# Mutating a nanobody against a Salinimicrobium lipocalin-like protein

The target was a lipocalin-like domain-containing protein from Salinimicrobium.

Target sequence: MKKYLLLLAAFGLFLFSSCSEDDDGGETENSIVATWQLTAVNPTIPGWDLSACDENPEITFSTNGSADWTLYDSENNCAAVSSTGDWVKNSDGTYTITIPDVGEFDGTVNFSGANKFTFNTSVQTFPVVLTFEK

Starting nanobody, numbered sequentially along the chain: QVQLQESGGGLVQAGGSLRLSCAASGTKLDDYLSGWYRQAPGKEREFVAAIDTGGDTNYADSVKGRFTISRDNAKNTVYLQMNSLKPEDTAVYYCAVLLYDGGRFFSNAYWGQGTQVTVSS

Here is the predicted structure of the unmutated complex.
Amino acid sequence: MKKYLLLLAAFGLFLFSSCSEDDDGGETENSIVATWQLTAVNPTIPGWDLSACDENPEITFSTNGSADWTLYDSENNCAAVSSTGDWVKNSDGTYTITIPDVGEFDGTVNFSGANKFTFNTSVQTFPVVLTFEK
Amino acid sequence: QVQLQESGGGLVQAGGSLRLSCAASGTKLDDYLSGWYRQAPGKEREFVAAIDTGGDTNYADSVKGRFTISRDNAKNTVYLQMNSLKPEDTAVYYCAVLLYDGGRFFSNAYWGQGTQVTVSS
Repeated sequence: MKKYLLLLAAFGLFLFSSCSEDDDGGETENSIVATWQLTAVNPTIPGWDLSACDENPEITFSTNGSADWTLYDSENNCAAVSSTGDWVKNSDGTYTITIPDVGEFDGTVNFSGANKFTFNTSVQTFPVVLTFEK
Repeated sequence: QVQLQESGGGLVQAGGSLRLSCAASGTKLDDYLSGWYRQAPGKEREFVAAIDTGGDTNYADSVKGRFTISRDNAKNTVYLQMNSLKPEDTAVYYCAVLLYDGGRFFSNAYWGQGTQVTVSS
């Protein structure tokens, strides 16, 4: 003998916030995303003399593609001057870094451990190696 | 108007020496970065040597210990002494300067017309 039991199908439309799984896909290589000091420019070029102030220039690369630069103006009592540029890692593995009023720099990044890298680029066609350290 | 004129190129046997000169007019070199580049047939132009305002020098690895850059401020001339020359040094050699134009972070680059260096085996 069948019994009718009227079950209200409890039907909830659950709007799940789609949590992106926190995909901690570790990078297999070091990343420039951090704050770095510019500790060397080789060769020294006009307007890029690091010895003129006690403070080294700093750059912060962010995951959103911003590059925040702080410079120290030796002609104005080493006053801090900040600007915001951009960076991208190109598909060929090179990097493009753009700093307003300074320039656009294409080049290669070579890490020496997690806390130091060199950026091989050019200034007005002169090859220049920039050294960045945490 | 800045002009750069290279001279001193030519044909030399392997193991020989040449001295290149880059005479500047329209500016004084003693306050600027000066350099030498070279371009071999079918290759990109590559850095060879530079001398900065303080007289500090920098060299490509392929020429370290064989080439010497120098500047004579009285003659407004940059030199490249090339010793122990190899056939691989065969190229057109270009002088270049990065001139400070009063901008804090920018300088203008000027190039010479080039001088041929040929090293025979």

All structures here were modeled, so every effect on binding is a prediction rather than a measurement.

## 1. Tyrosine 32 to glutamine, serine 107 to proline

The predicted effect of mutating tyrosine 32 to glutamine and serine 107 to proline was stronger binding, and this variant became the baseline. The starting nanobody had no reliable pose. Now Pro107 in CDR3 packed against target Ile45 and Val123 and made a backbone hydrogen bond to Gln124, while Gln32 in CDR1 grazed target Pro46. Proline may have steadied the loop, though the two effects could not be separated.

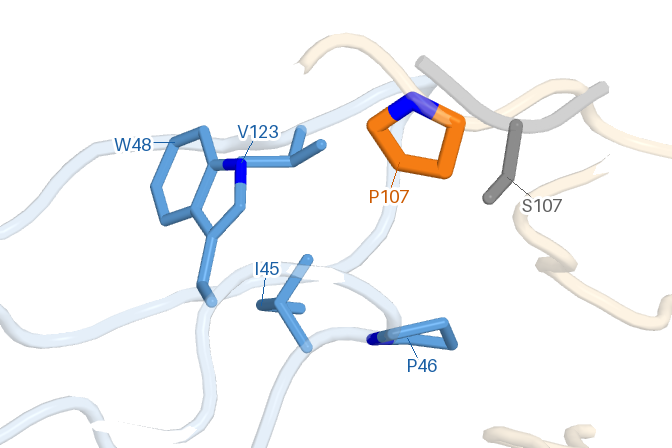
Serine 107 to proline near target Ile45, Pro46, Trp48 and Val123, with the old side chain gray, the new one orange and target residues blue. These views use one predicted model apiece and draw its polar contacts as dashes; the text goes by what most predictions agree on, which may be fewer bonds.

## 2. Leucine 33 to threonine

Changing leucine 33 to threonine lowered the predicted affinity, so the baseline stood. Leu33 in CDR1 had rested against target Pro43 and Phe126, and with threonine the model found no convincing pose. A shorter, more polar side chain probably could not cover those two nonpolar rings.

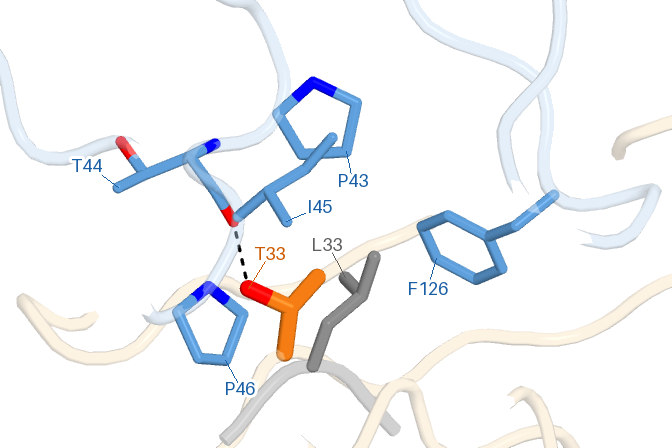
Leucine 33 to threonine, with target Pro43, Thr44, Ile45, Pro46 and Phe126.

## 3. Tyrosine 100 to arginine

With tyrosine 100 mutated to arginine, the nanobody was expected to bind more strongly, and the mutation was kept. Tyr100 in CDR3 had lain against target Pro46 and Gly47. Arginine preserved that packing and added salt bridges to target Asp73 and Glu75. Those apparently outweighed losses elsewhere, including the bridge from binder Arg104 to Asp73.

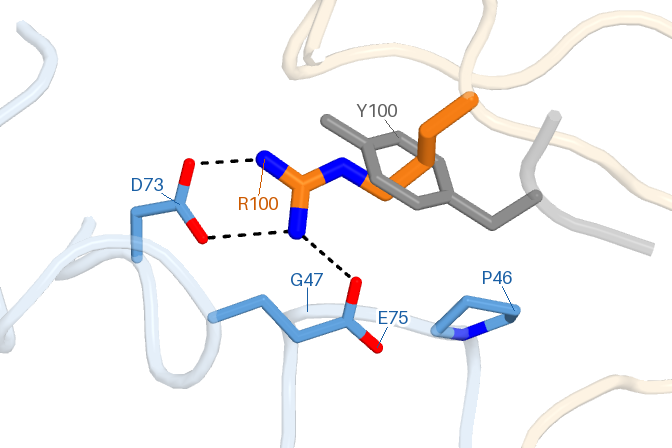
Tyrosine 100 to arginine, with target Pro46, Gly47, Asp73 and Glu75.

## 4. Leucine 98 to lysine

The leucine 98 to lysine mutant was predicted to bind far less avidly than the baseline and was dropped. Leu98 in CDR3 had packed on target Gln124 and Phe126, whereas the lysine variant had no dependable pose. Burying a charge against this uncharged surface was probably costly.

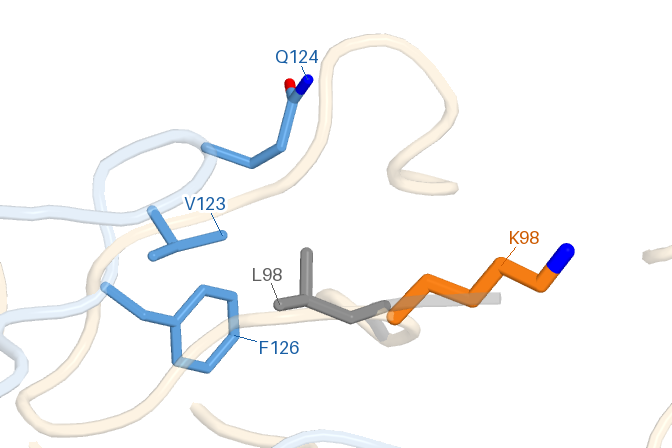
Leucine 98 to lysine, laid onto the earlier pose, with target Val123, Gln124 and Phe126.

## 5. Leucine 33 to glycine, phenylalanine 105 to methionine

In this model, changing leucine 33 to glycine and phenylalanine 105 to methionine left the nanobody much worse at binding, and neither was kept. No clear pose survived. Glycine removed the side chain that had covered target Pro43 and Phe126, and methionine replaced a CDR3 ring lying against target Trp48, Leu71, Asp73 and Val81. The threonine result made position 33 a suspect, but either mutation could have contributed.

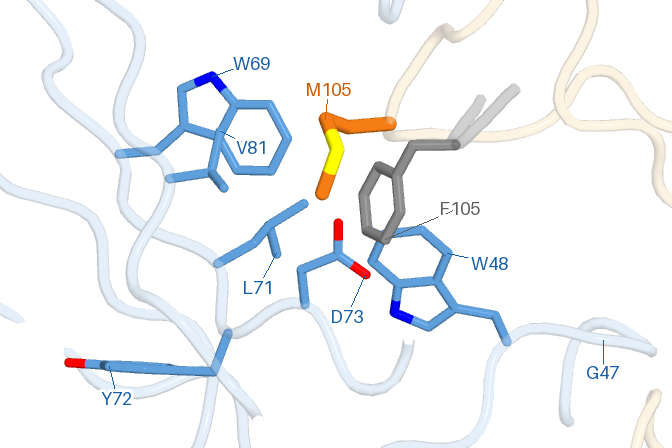
Phenylalanine 105 to methionine, with target Trp48, Trp69, Leu71, Asp73 and Val81.

## 6. Glycine 54 to leucine, alanine 109 to valine

Mutating glycine 54 to leucine and alanine 109 to valine was predicted to strengthen binding, giving a new baseline. Gly54 in CDR2 had made no consistent contact, but leucine reached target Thr44. In CDR3, valine settled against target Gln124, which alanine had only brushed. Both added nonpolar surface, and either might have accounted for the gain.

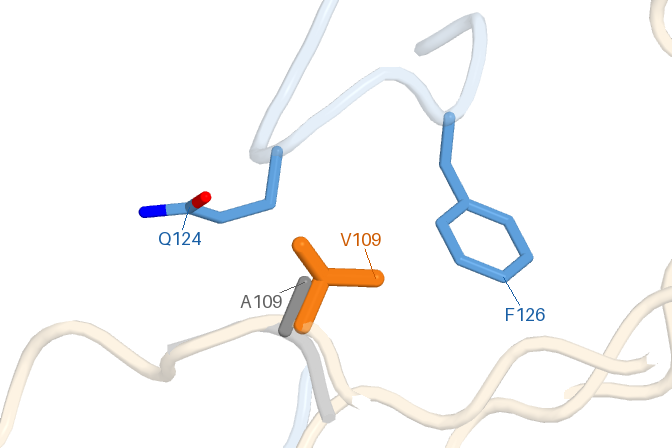
Alanine 109 to valine, with target Gln124 and Phe126.

## 7. Threonine 53 to serine, phenylalanine 106 to arginine

Changing threonine 53 to serine and phenylalanine 106 to arginine raised the computed affinity, and both were carried forward. In CDR2, Ser53 gave up threonine's packing on target Pro46 and only skimmed Thr44. In CDR3, Phe106 had touched target Trp48, Trp69 and Val102, whereas arginine lay against Asp101 without a salt bridge.

The benefit may have been indirect. Binder Leu98 gained target Ile45 and Pro46, and binder Arg104 recovered its bridge to Asp73, although Phe105 and Pro107 shed some packing.

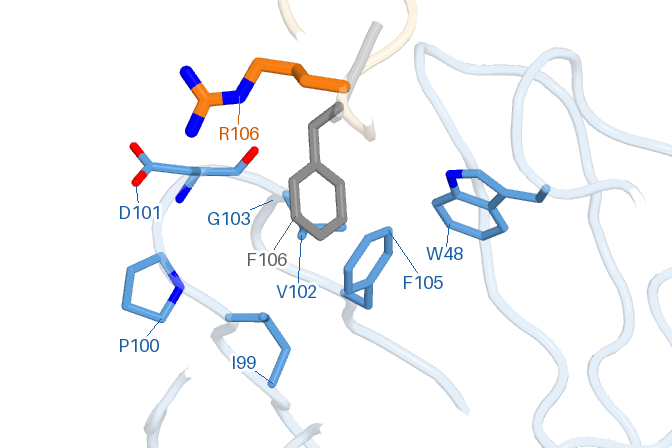
Phenylalanine 106 to arginine, with target Trp48, Asp101, Val102 and Gly103.

## 8. Arginine 104 to serine, phenylalanine 105 to leucine

With arginine 104 mutated to serine and phenylalanine 105 to leucine, the nanobody was predicted to bind more strongly, and this became the baseline. Ser104 made no lasting contact, forfeiting the salt bridge to target Asp73. Phe105 had packed on target Leu71, Asp73 and Val81 and hydrogen-bonded through its backbone to Trp48, while leucine lay on Val102 instead. This stretch of CDR3 touched less of the target, so the contacts did not explain the improvement.

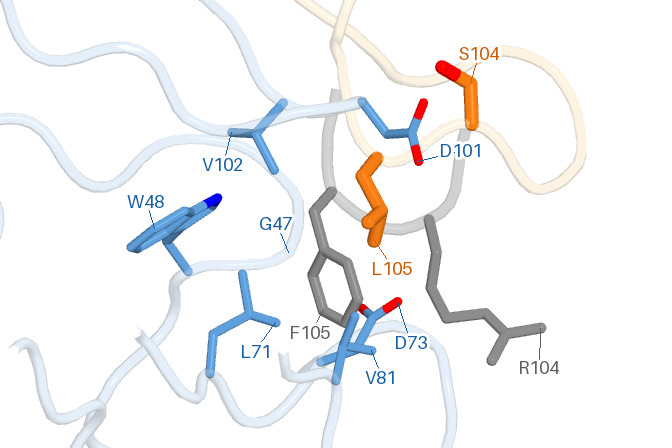
Phenylalanine 105 to leucine and arginine 104 to serine, with target Trp48, Leu71, Asp73, Val81 and Val102.

## 9. Alanine 50 to glutamine, alanine 96 to proline

The mutant with alanine 50 changed to glutamine and alanine 96 to proline was expected to bind far less avidly, and it was set aside. Both alanines, in CDR2 and CDR3 respectively, had packed on target Phe126. Pro96 still did, but Gln50 merely grazed Pro127, and the pose shifted.

Binder Tyr37 lost its hydrogen bond to the Phe126 backbone, Phe47 left target Pro127, and Asp52 left target Pro43. New contacts with target Pro46 did not compensate. Crowding by glutamine or backbone strain from proline could have been responsible.

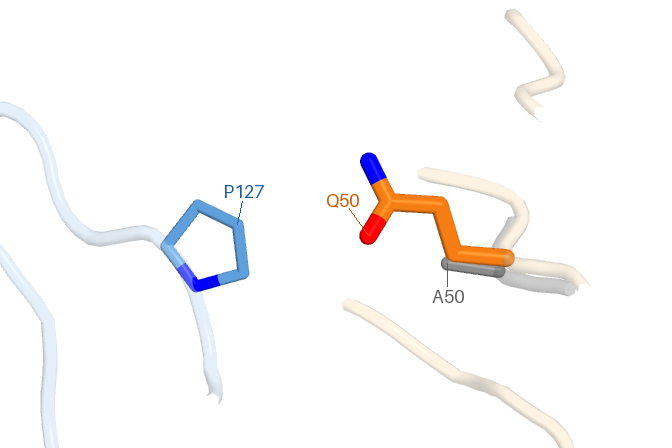
Alanine 50 to glutamine beside target Pro127, with the old binder laid onto the new pose.

## 10. Leucine 98 to glutamate

In this model, leucine 98 to glutamate left the nanobody worse at binding, so leucine stayed. Glutamate still packed on target Val123, Gln124 and Phe126 but no longer on Ile45 and Pro46, and binder Arg100 lost its bridge to Glu75. This largely nonpolar site seemed to dislike charge of either sign.

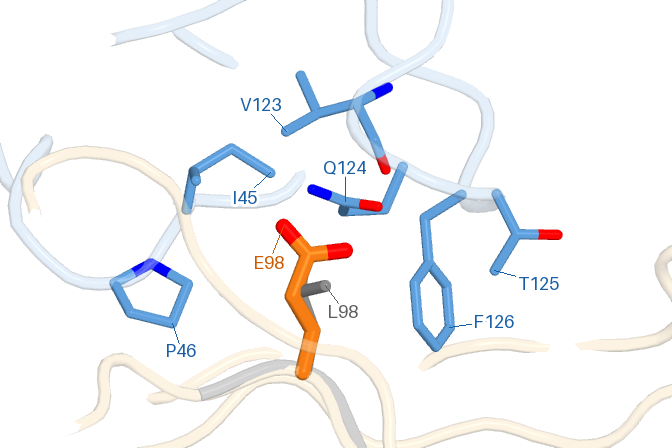
Leucine 98 to glutamate, with target Ile45, Pro46, Val123, Gln124 and Phe126.

## 11. Arginine 100 to tyrosine, arginine 106 to glutamate

Returning arginine 100 to tyrosine and mutating arginine 106 to glutamate was predicted to weaken binding, and the baseline held. Tyr100 kept target Pro46 but lost both salt bridges. Glu106 stayed on target Val102 and added a hydrogen bond to Gln124. The result fitted the earlier preference for arginine at 100, though extra negative charge near an acidic target may also have hurt.

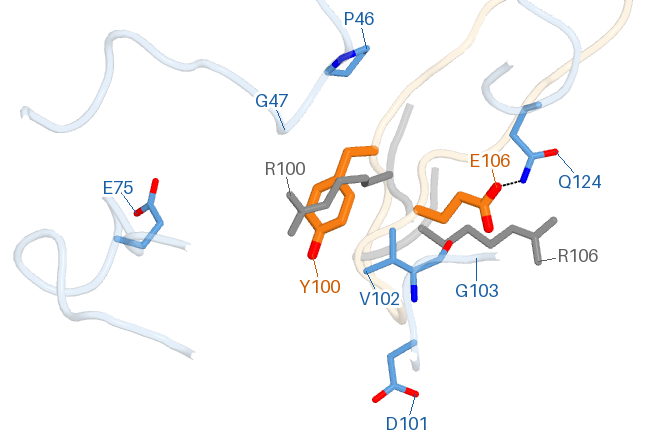
Arginine 100 to tyrosine and arginine 106 to glutamate, with target Pro46, Glu75, Asp101, Val102 and Gln124.

## 12. Arginine 100 to phenylalanine, leucine 105 to arginine

Changing arginine 100 to phenylalanine and leucine 105 to arginine lowered the modeled affinity, and neither was retained. Phe100 packed on target Pro46 and Gly47 but could not pair with Asp73 or Glu75. Arg105 kept target Val102 and formed a salt bridge to Asp101, while binder Leu54 and Leu98 lost some packing. The new bridge apparently did not make up for these losses.

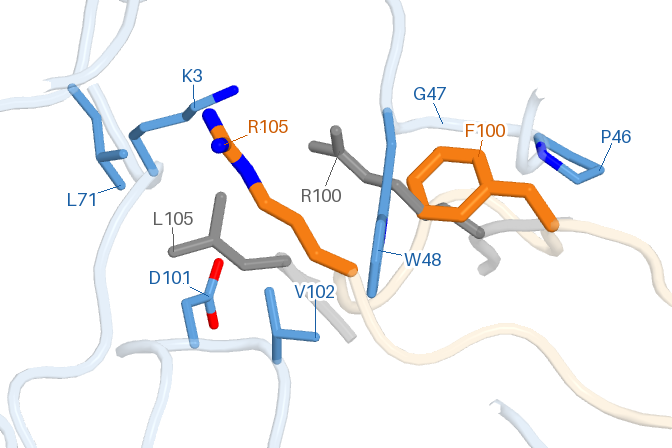
Leucine 105 to arginine and arginine 100 to phenylalanine, with target Pro46, Gly47, Asp101 and Val102.

## 13. Leucine 98 to glycine, arginine 100 to isoleucine

With leucine 98 mutated to glycine and arginine 100 to isoleucine, the nanobody was expected to bind much less strongly, and the variant was discarded. It had no trustworthy pose, plausibly because it removed both the hydrophobic contact spanning target Ile45 and Phe126 and the charge facing Asp73 and Glu75.

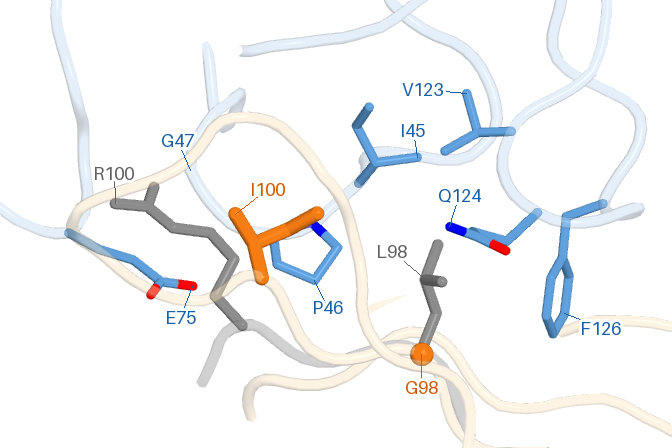
Arginine 100 to isoleucine and leucine 98 to glycine, laid onto the earlier pose, with target Ile45, Pro46, Glu75, Val123 and Phe126.

## 14. Leucine 54 to arginine, arginine 100 to serine

The mutant carrying leucine 54 to arginine and arginine 100 to serine was predicted to bind less avidly, leaving the baseline in place. Arg54 traded packing on target Thr44 for a salt bridge to Asp49, while Ser100 kept only target Pro46. Again, a charge pair elsewhere did not seem to replace those at position 100.

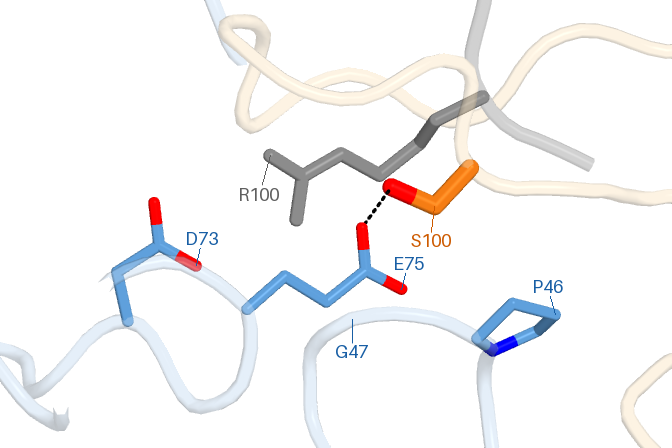
Arginine 100 to serine, with target Pro46, Gly47, Asp73 and Glu75.

## 15. Leucine 98 to tyrosine

In this model, leucine 98 to tyrosine left the nanobody far worse at binding, and it was rejected. Tyrosine touched the same target residues as leucine, namely Ile45, Pro46, Val123, Gln124 and Phe126, so the contacts offered no explanation. Its bulk or its hydroxyl may have fitted poorly.

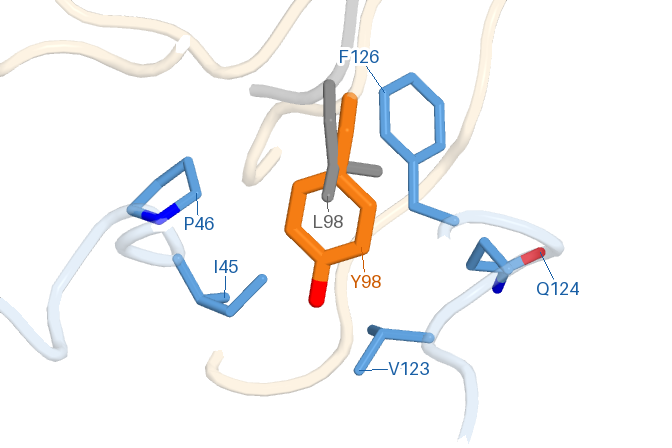
Leucine 98 to tyrosine, with target Ile45, Pro46, Val123, Gln124 and Phe126.

## 16. Leucine 54 to asparagine

Mutating leucine 54 to asparagine was expected to leave binding about the same, and the baseline kept leucine. Asparagine hydrogen-bonded to target Thr44 where leucine had packed against it. Threonine carries both a methyl and a hydroxyl, which may be why either partner served.

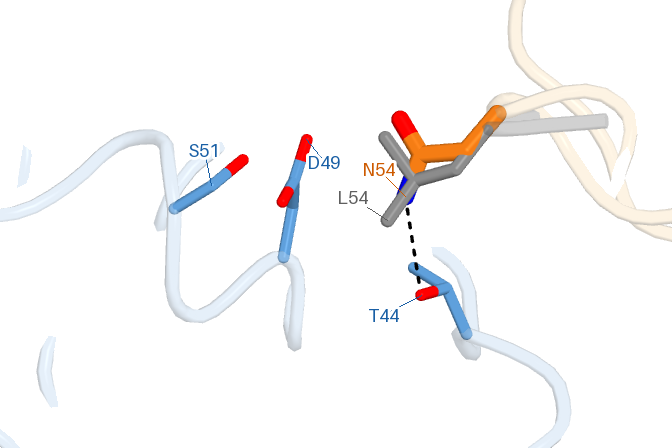
Leucine 54 to asparagine, with target Thr44, Asp49 and Ser51.

## What the target favored

The best design was variant 8, which had a confidently modeled interface and far better predicted binding than the start.

Final sequence: QVQLQESGGGLVQAGGSLRLSCAASGTKLDDQLSGWYRQAPGKEREFVAAIDSLGDTNYADSVKGRFTISRDNAKNTVYLQMNSLKPEDTAVYYCAVLLRDGGSLRPNVYWGQGTQVTVSS

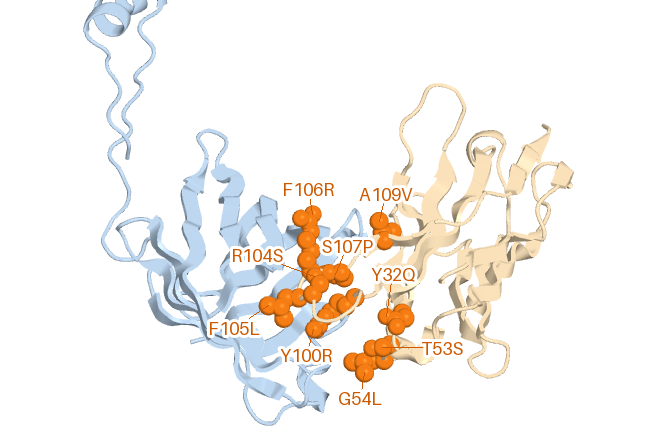
The final complex, with the target pale blue, the nanobody pale orange and side chains that differ from the start as orange spheres.

The predictions favored a snug, nonpolar fit around target Phe126 and the Pro43 to Pro46 loop. Binder position 98 needed leucine among the residues tried, and Leu33 also appeared important. Ala50 and Ala96 lay against Phe126, while framework Tyr37 hydrogen-bonded to target Thr125 and Phe126 and framework Phe47 covered Pro127. Beside this core, the models preferred arginine at binder position 100, paired with target Asp73 and Glu75.

Binder position 54 accepted either packing or hydrogen bonding with target Thr44. Leu105 and Arg106 on target Val102, and Pro107 and Val109 at Gln124, all arrived in paired mutations, so their individual value remained uncertain. The predictions argued against charge or an aromatic ring at 98, shrinking Leu33, enlarging both alanines together, and trading Arg100 for a salt bridge elsewhere.